Mutating a minibinder against a bacterial nucleotidyl transferase domain

The target is a bacterial polymerase nucleotidyl transferase domain-containing protein.

Target sequence: MLRQNDIIEFLQNNRHDIALKFNLSKIGLFGSFARNEQNEESDIDILVEFKPETNDIYNKKSNLKALLTKEFHREVALCREKYIKSYAMGVIQNEVIYV

Starting binder, 94 residues: SIGDEFRRNFRINRPGLEGFLDFFDYLVQDFGGPTPPEKRDARRRKREFREAVRRGASREELIEIIRRFLSSRLNEAEVEELIEAHLAEQAALQ

Here is the predicted structure of the unmutated complex.
Amino acid sequence: MLRQNDIIEFLQNNRHDIALKFNLSKIGLFGSFARNEQNEESDIDILVEFKPETNDIYNKKSNLKALLTKEFHREVALCREKYIKSYAMGVIQNEVIYV
Amino acid sequence: SIGDEFRRNFRINRPGLEGFLDFFDYLVQDFGGPTPPEKRDARRRKREFREAVRRGASREELIEIIRRFLSSRLNEAEVEELIEAHLAEQAALQ
């Protein structure tokens, strides 16, 4: 069973390469995996933000999603911090694990 | 502006109905929301939109589906700015 530490260790070990390739300023885990409430059907919820003036964010998100989905064999939901509603962001900030 | 950000982030815009599919994928990526209810709604709306495209729905029907999806996520001015930006890019591909 995929566990929180499996995800966090991969992101930590590859943080610089991923941030550089996709021009990220932030990457973190939230949702059921961050709360250790995941089951075999749970998506991996990843919070990202891009450095200022990043171009082509749509393709960057798609490619990063594909990379992580291939690594973990599990659906990955990439959420961009900028457009998250305030109430949802409050909940996420209480659980997010930034790497 | 949200229209300027759209143009910066979404560089490929196919003409016609395929462009509307690409546009809706972008909208779900950026505005779909992180919570389980929001994710369920976004998946439902995406299926609805894809079915409408397969049926050959009018441009006006597709825009209305987009408005309904975005209305709970963005204010009215932002919604119209995004739609106008997409339509302008579609027209420029002619």

All structures and binding effects here are computed rather than measured, and may be mistaken.

Problem 1. Predict the consequence of the binder mutations F31Y and R43Q for target engagement.

Solution. Probably much weaker engagement, with no reliable placement on the target. Binder Phe31, in helix 2, rests against target Tyr83, while Arg43 in helix 3 has no steady partner. The added hydroxyl may suit that aromatic contact poorly, though neither mutation is tested alone.

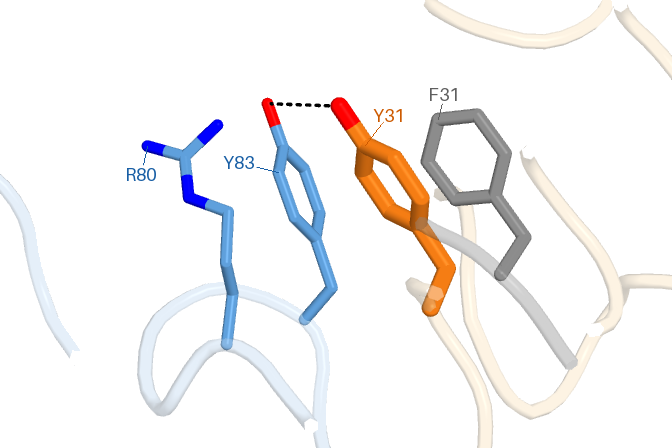
F31Y near target Arg80 and Tyr83, with the old side chain gray, the new one orange and target residues blue. Here and below, any dashes link polar atoms that lie close in one sampled model; the text goes by what most predictions agree on, which may be fewer bonds.

Problem 2. State whether D30W with K39Y is favourable or unfavourable for binding.

Solution. Strongly unfavourable in the prediction, which finds no dependable complex. Binder Asp30 pairs with target Lys61, and binder Lys39 with target Asp45. Uncharged aromatic rings can replace neither salt bridge.

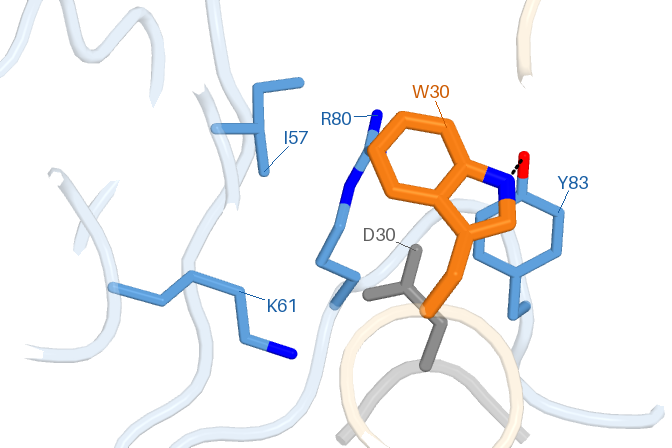
D30W near target Lys61, Arg80 and Tyr83.

Problem 3. What is the binding outcome of N9A, D25E, D30E and T35F?

Solution. A predicted improvement, and all four enter the running best. The binder's longer Glu30 keeps the salt bridge to target Lys61, adds one to Arg80 and touches Tyr83. In the following loop, Thr35 only grazes target Ala88, whereas Phe35 covers the hydrophobic Ala88, Val91 and Ile92. Binder Ala9 gives up Asn9's packing against target Ile57 but makes backbone hydrogen bonds with both Ile57 and Tyr58. Position 25 stays marginal, and binder Glu5 loses its hydrogen bond to target Tyr83. Glu30 and Phe35 are plausible contributors, but the credit cannot be divided.

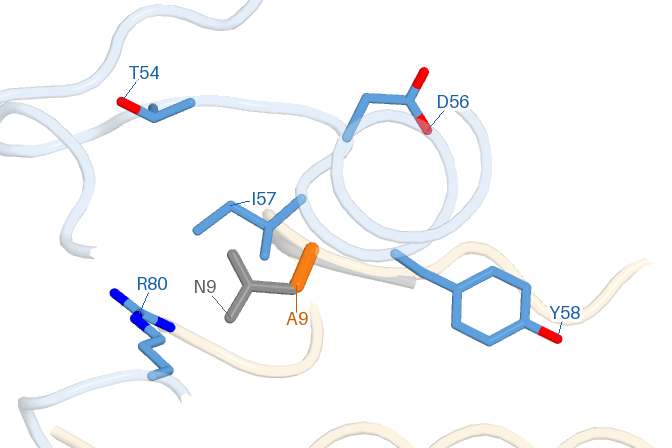
N9A near target Asp56, Ile57 and Tyr58.

Problem 4. Do Y26K and S72A leave binding unchanged?

Solution. No, predicted binding falls sharply and the docking becomes uncertain. Binder Tyr26, in helix 2, lies against target Tyr58, while Ser72 merely brushes target Lys85. Trading a ring for a flexible, charged chain is the likelier cause.

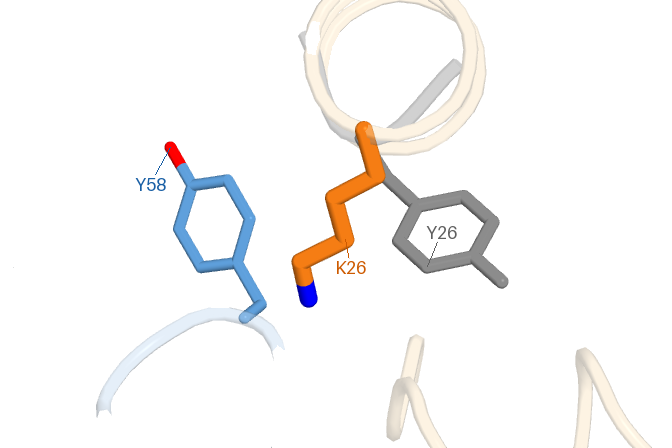
Y26K beside target Tyr58.

Problem 5. Would E5A, R8K, F31W and F35W be considered affinity-maturing?

Solution. No, they greatly erode predicted affinity, leaving no convincing complex. Alanine cannot keep binder Glu5's salt bridges to target Arg80 and Lys82, and lysine alters the binder's Arg8, which meets target Glu53 and Asp56. The tryptophans may also be too bulky for the sites the phenylalanines occupy.

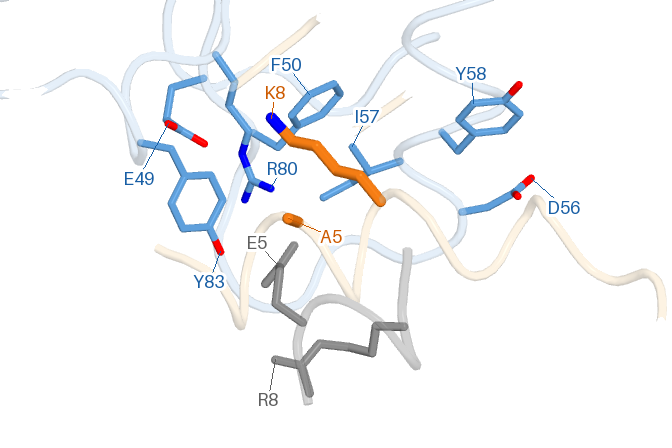
R8K and E5A, laid onto the earlier design's pose, near target Asp56, Arg80 and Tyr83.

Problem 6. Predict the consequence of E5P and R73K for target engagement.

Solution. Probably weaker engagement. Binder Pro5 only skims target Lys82 and Tyr83, forfeiting glutamate's salt bridges, and proline may also strain helix 1. Position 73 remains marginal to target Lys85. Binder Ala9 gains contact with target Ile57, but binder Pro34 loses target Cys79.

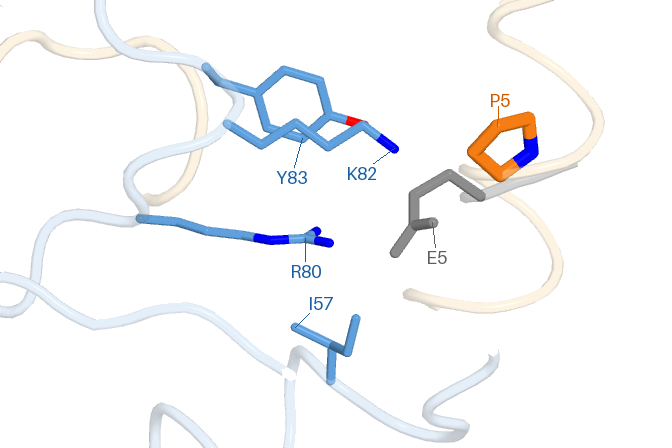
E5P near target Arg80, Lys82 and Tyr83.

Problem 7. State whether E5Q, R8K, F10M and K39E together favour binding.

Solution. They are predicted to be very unfavourable, and no trustworthy pose emerges. On the binder, Gln5 lacks the charge that pairs with target Arg80 and Lys82, Lys8 again displaces arginine, and Met10 removes a ring from target Tyr58. Binder Glu39 would likely repel target Asp43 and Asp45, both partners of Lys39.

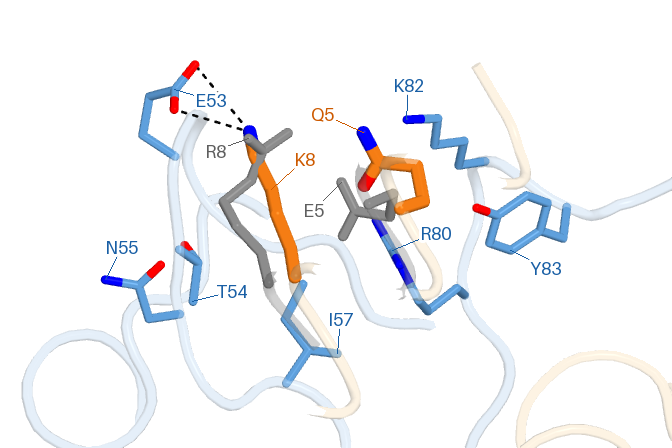
R8K and E5Q near target Glu53, Arg80 and Lys82.

Problem 8. What is the binding outcome of A9D and E25D?

Solution. A modelled improvement, so both are carried forward. Binder Asp9 keeps the backbone hydrogen bonds to target Ile57 and Tyr58, nestles against Ile57 and forms a salt bridge with Arg80, which alanine cannot. Binder Asp25, the original residue, now sits more closely against target Tyr58. These gains apparently outweigh the loss of binder Glu5's bridge to target Arg80 and binder Gln29's hydrogen bond to the target Tyr58 backbone.

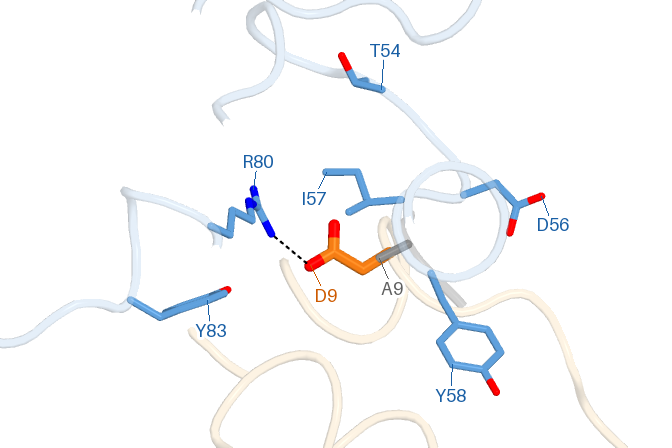
A9D near target Ile57, Tyr58 and Arg80.

Problem 9. Do D9N, Q29N and A77K leave binding unchanged?

Solution. No, computed binding goes down steeply. The binder's neutral Asn9 loses target Arg80 and bonds instead to the backbone of Asp56 and Ile57, while binder Arg8 loses its hold on target Thr54 through Asp56. The shorter binder Asn29 no longer hydrogen-bonds to target Ser62. Binder position 77, in helix 5, has no steady contact either way. New contacts from helix 1 to target Tyr83, and binder Glu5's return to target Arg80, do not appear to compensate.

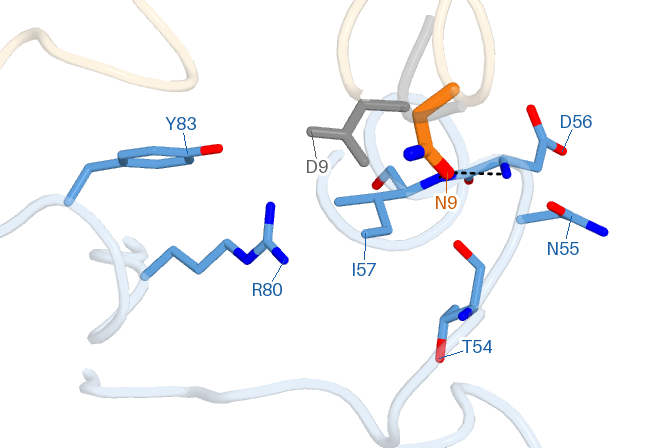
D9N near target Asp56, Ile57 and Arg80.

Problem 10. Would E30D with F31I be considered affinity-maturing?

Solution. No, predicted affinity erodes badly. Binder Asp30 holds target Lys61 and touches Tyr83 but loses Arg80, presumably because it is too short. Binder Ile31 loses phenylalanine's contact with target Tyr83, and binder Arg8 slips off target Asn55. Similar charge or hydrophobicity may not suffice when reach and shape change.

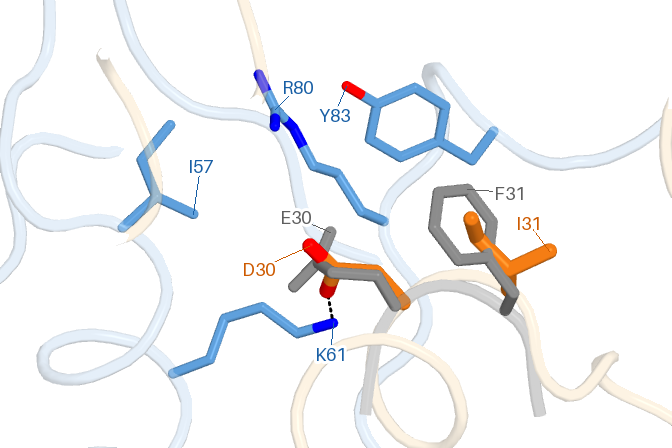
E30D and F31I near target Lys61, Arg80 and Tyr83.

Problem 11. Predict the consequence of D9V, R11Q, K39A and R73K for target engagement.

Solution. Probably far weaker engagement, without a well-defined pose. Binder Val9 cannot pair with target Arg80, nor binder Ala39 with target Asp43 and Asp45. Binder Arg11, which lies against target Asp56, also loses its charge, whereas Arg73 has little contact to lose.

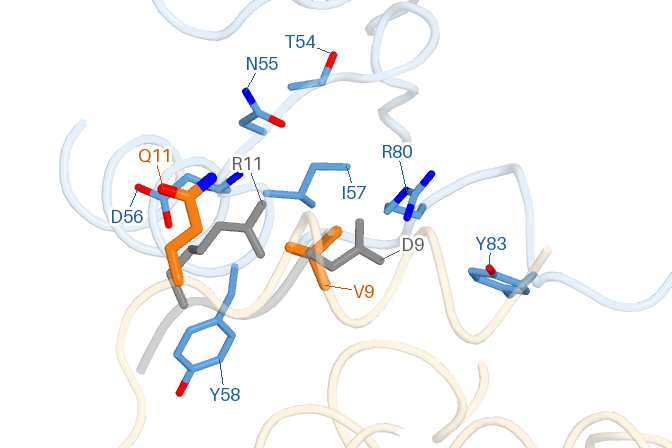
D9V and R11Q near target Asp56, Ile57 and Arg80.

Problem 12. State whether D9H with K39E is favourable or unfavourable for binding.

Solution. Highly unfavourable as modelled, with the binder's position unresolved. Histidine removes the acid facing target Arg80, and glutamate puts an acid opposite target Asp43 and Asp45. Either mismatch could be responsible.

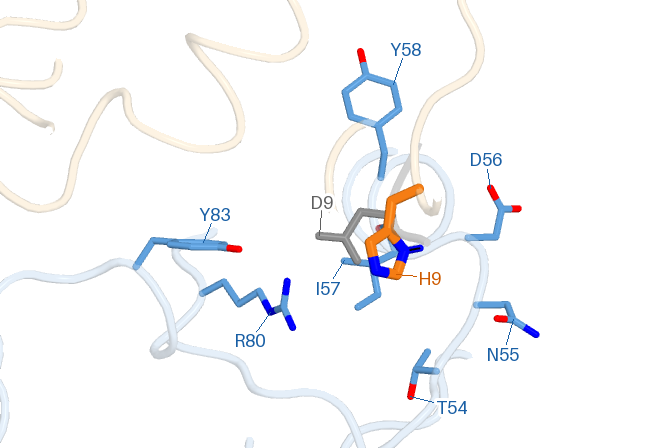
D9H near target Ile57, Tyr58 and Arg80.

Problem 13. What is the binding outcome of I12V, E30D and P34E?

Solution. A large predicted reduction. The binder's smaller Val12 loses touch with target Tyr58, and its Asp30 again misses target Arg80. Binder Pro34 sits among target Phe30, Cys79, Ala88 and Ile92; glutamate swaps Phe30 for Ile84 and brings a charge into this nonpolar patch, which is probably costly. A new hydrogen bond from binder Asp9 to target Tyr83 does not rescue the variant.

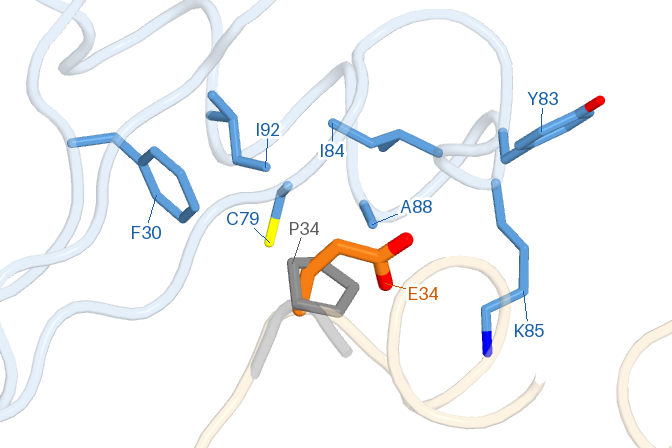
P34E near target Phe30, Cys79, Ile84 and Ile92.

Problem 14. Do E5V, Y26H and K39D leave binding unchanged?

Solution. No, binding is expected to drop greatly, and no clear docking is found. Valine removes the salt bridge to target Lys82, histidine offers target Tyr58 a smaller, more polar ring, and aspartate sets like charge against target Asp43 and Asp45.

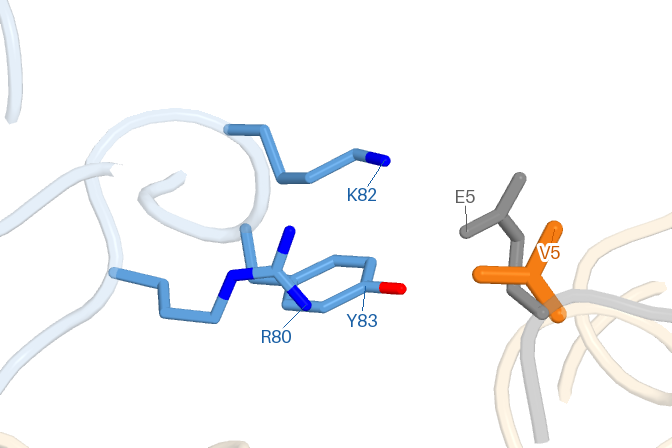
E5V near target Arg80, Lys82 and Tyr83.

Problem 15. Would Y26F with P34F be considered affinity-maturing?

Solution. No, the computed affinity is much lower. Binder Phe26 still meets target Tyr58. Binder Phe34 gains target Tyr83 and Ile84 but loses Phe30, its neighbour Phe35 exchanges target Ile92 for Tyr87, and binder Arg8 leaves target Asn55. Proline may be holding this loop in a useful shape, although the contacts do not clearly explain so large a drop.

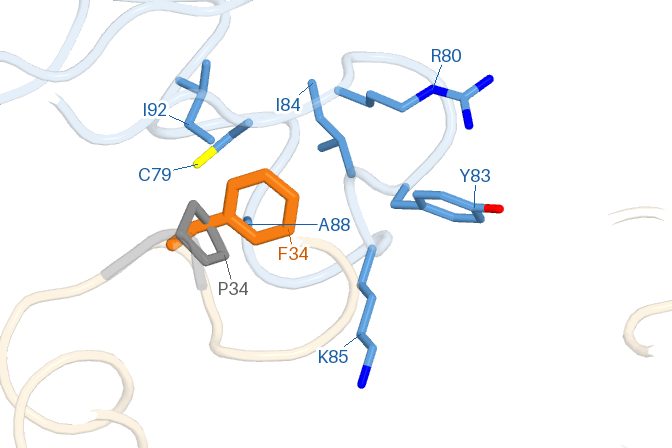
P34F near target Cys79, Tyr83, Ile84 and Ile92.

Problem 16. Predict the consequence of E5D, N13P and D22Q for target engagement.

Solution. Probably stronger engagement, and all three join the running best. Binder Asp5 keeps the salt bridge to target Lys82 and adds a hydrogen bond to Tyr83, so a shorter acid seems to fit here. Binder Gln22, in helix 2, reaches target Tyr58, which Asp22 does not. Binder Pro13 makes no steady contact but might stiffen its loop. This step does not separate their contributions.

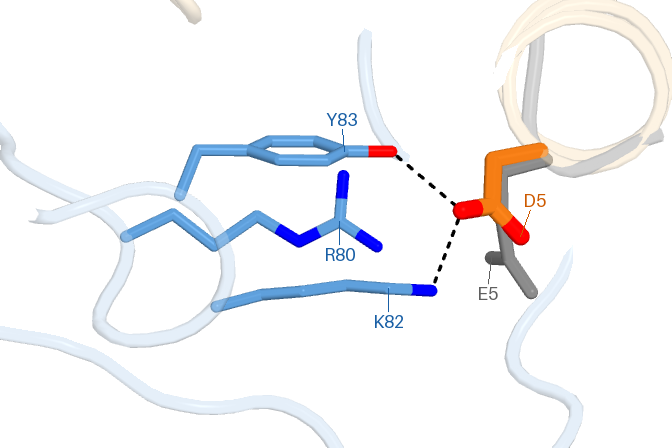
E5D near target Arg80, Lys82 and Tyr83.

Problem 17. State whether E30L, F35D, I66V and R73I together favour binding.

Solution. The prediction is strongly unfavourable and yields no credible complex. Binder Leu30 cannot form salt bridges with target Lys61 and Arg80, while binder Asp35 offers a charge to the hydrophobic Ala88, Val91 and Ile92 of the target. Both oppose the local chemistry. Binder Ile66 has no steady contact, and Arg73 bonds to target Lys85 through its backbone, so their roles are less clear.

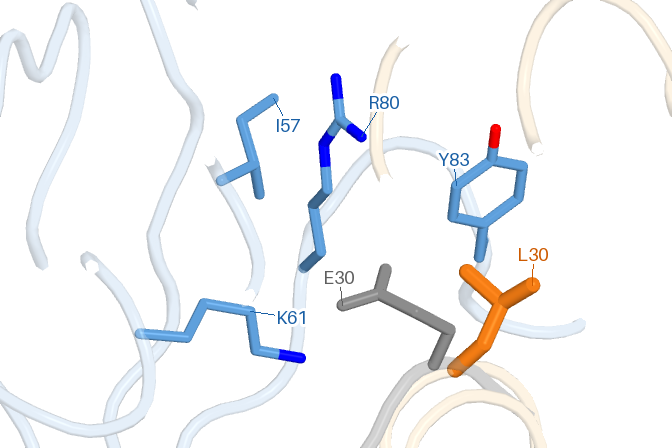
E30L near target Lys61, Arg80 and Tyr83.

Problem 18. What is the binding outcome of R8I, F10R, Q22M and Y26M?

Solution. A steep modelled reduction. Binder Ile8 loses arginine's contacts with target Glu53 through Asp56, and binder Arg10 loses phenylalanine's contact with target Tyr58. Between them, the unmutated Asp9 loses its backbone hydrogen bonds to target Ile57 and Tyr58. Both methionines still touch target Tyr58 and helix 1 gains contacts with target Tyr83, so the damage seems to centre on binder positions 8 to 10.

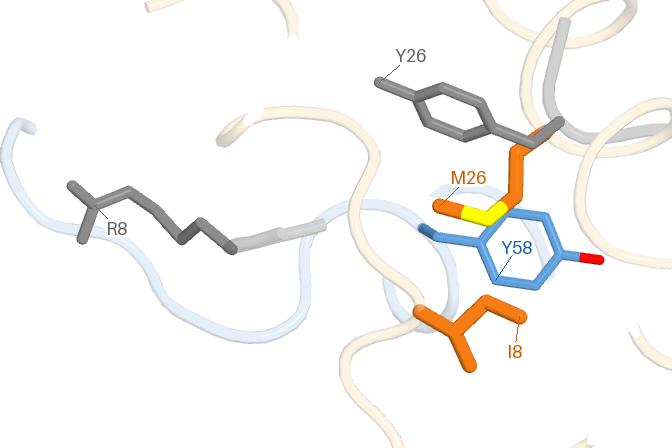
R8I and Y26M near target Tyr58, with the old binder laid onto the new pose.

The best design overall comes from step 16. It differs from the start by E5D, N9D, N13P, D22Q, D30E and T35F, and is predicted to bind far better, with a confidently modelled interface.

Final binder: SIGDDFRRDFRIPRPGLEGFLQFFDYLVQEFGGPFPPEKRDARRRKREFREAVRRGASREELIEIIRRFLSSRLNEAEVEELIEAHLAEQAALQ

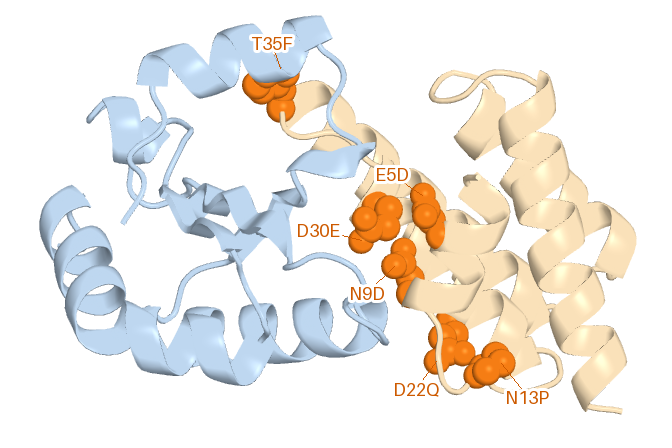
The final complex, with the target pale blue, the binder pale orange and side chains that differ from the start as orange spheres.

The predictions favour a binder that matches this target's charges with side chains of suitable length. That means aspartate at binder position 5 for target Lys82, aspartate at 9 for Arg80, and the longer glutamate at 30 to span Lys61 and Arg80. Facing the target's acids, they favour binder Lys39 for Asp43 and Asp45, with binder Arg43 also pairing with target Asp43.

They also favour surrounding target Tyr58 with binder Phe10, Gln22, Asp25, Tyr26 and Gln29, the last long enough to bond with target Ser62. Binder Arg8 and Asp9 secure the target's Asp56 to Tyr58 stretch through backbone hydrogen bonds. Binder Phe31 suits target Tyr83, while binder Pro34 and Phe35 cover the nonpolar patch of target Phe30, Ala88, Val91 and Ile92.

The predictions argue against removing or reversing the paired charges, placing acids on the nonpolar patch, enlarging Pro34 or shortening Glu30, and even conservative swaps at binder Arg8, Tyr26 and Phe31 appear only in variants that fare worse. Since every step combines mutations, each single-position preference remains an inference.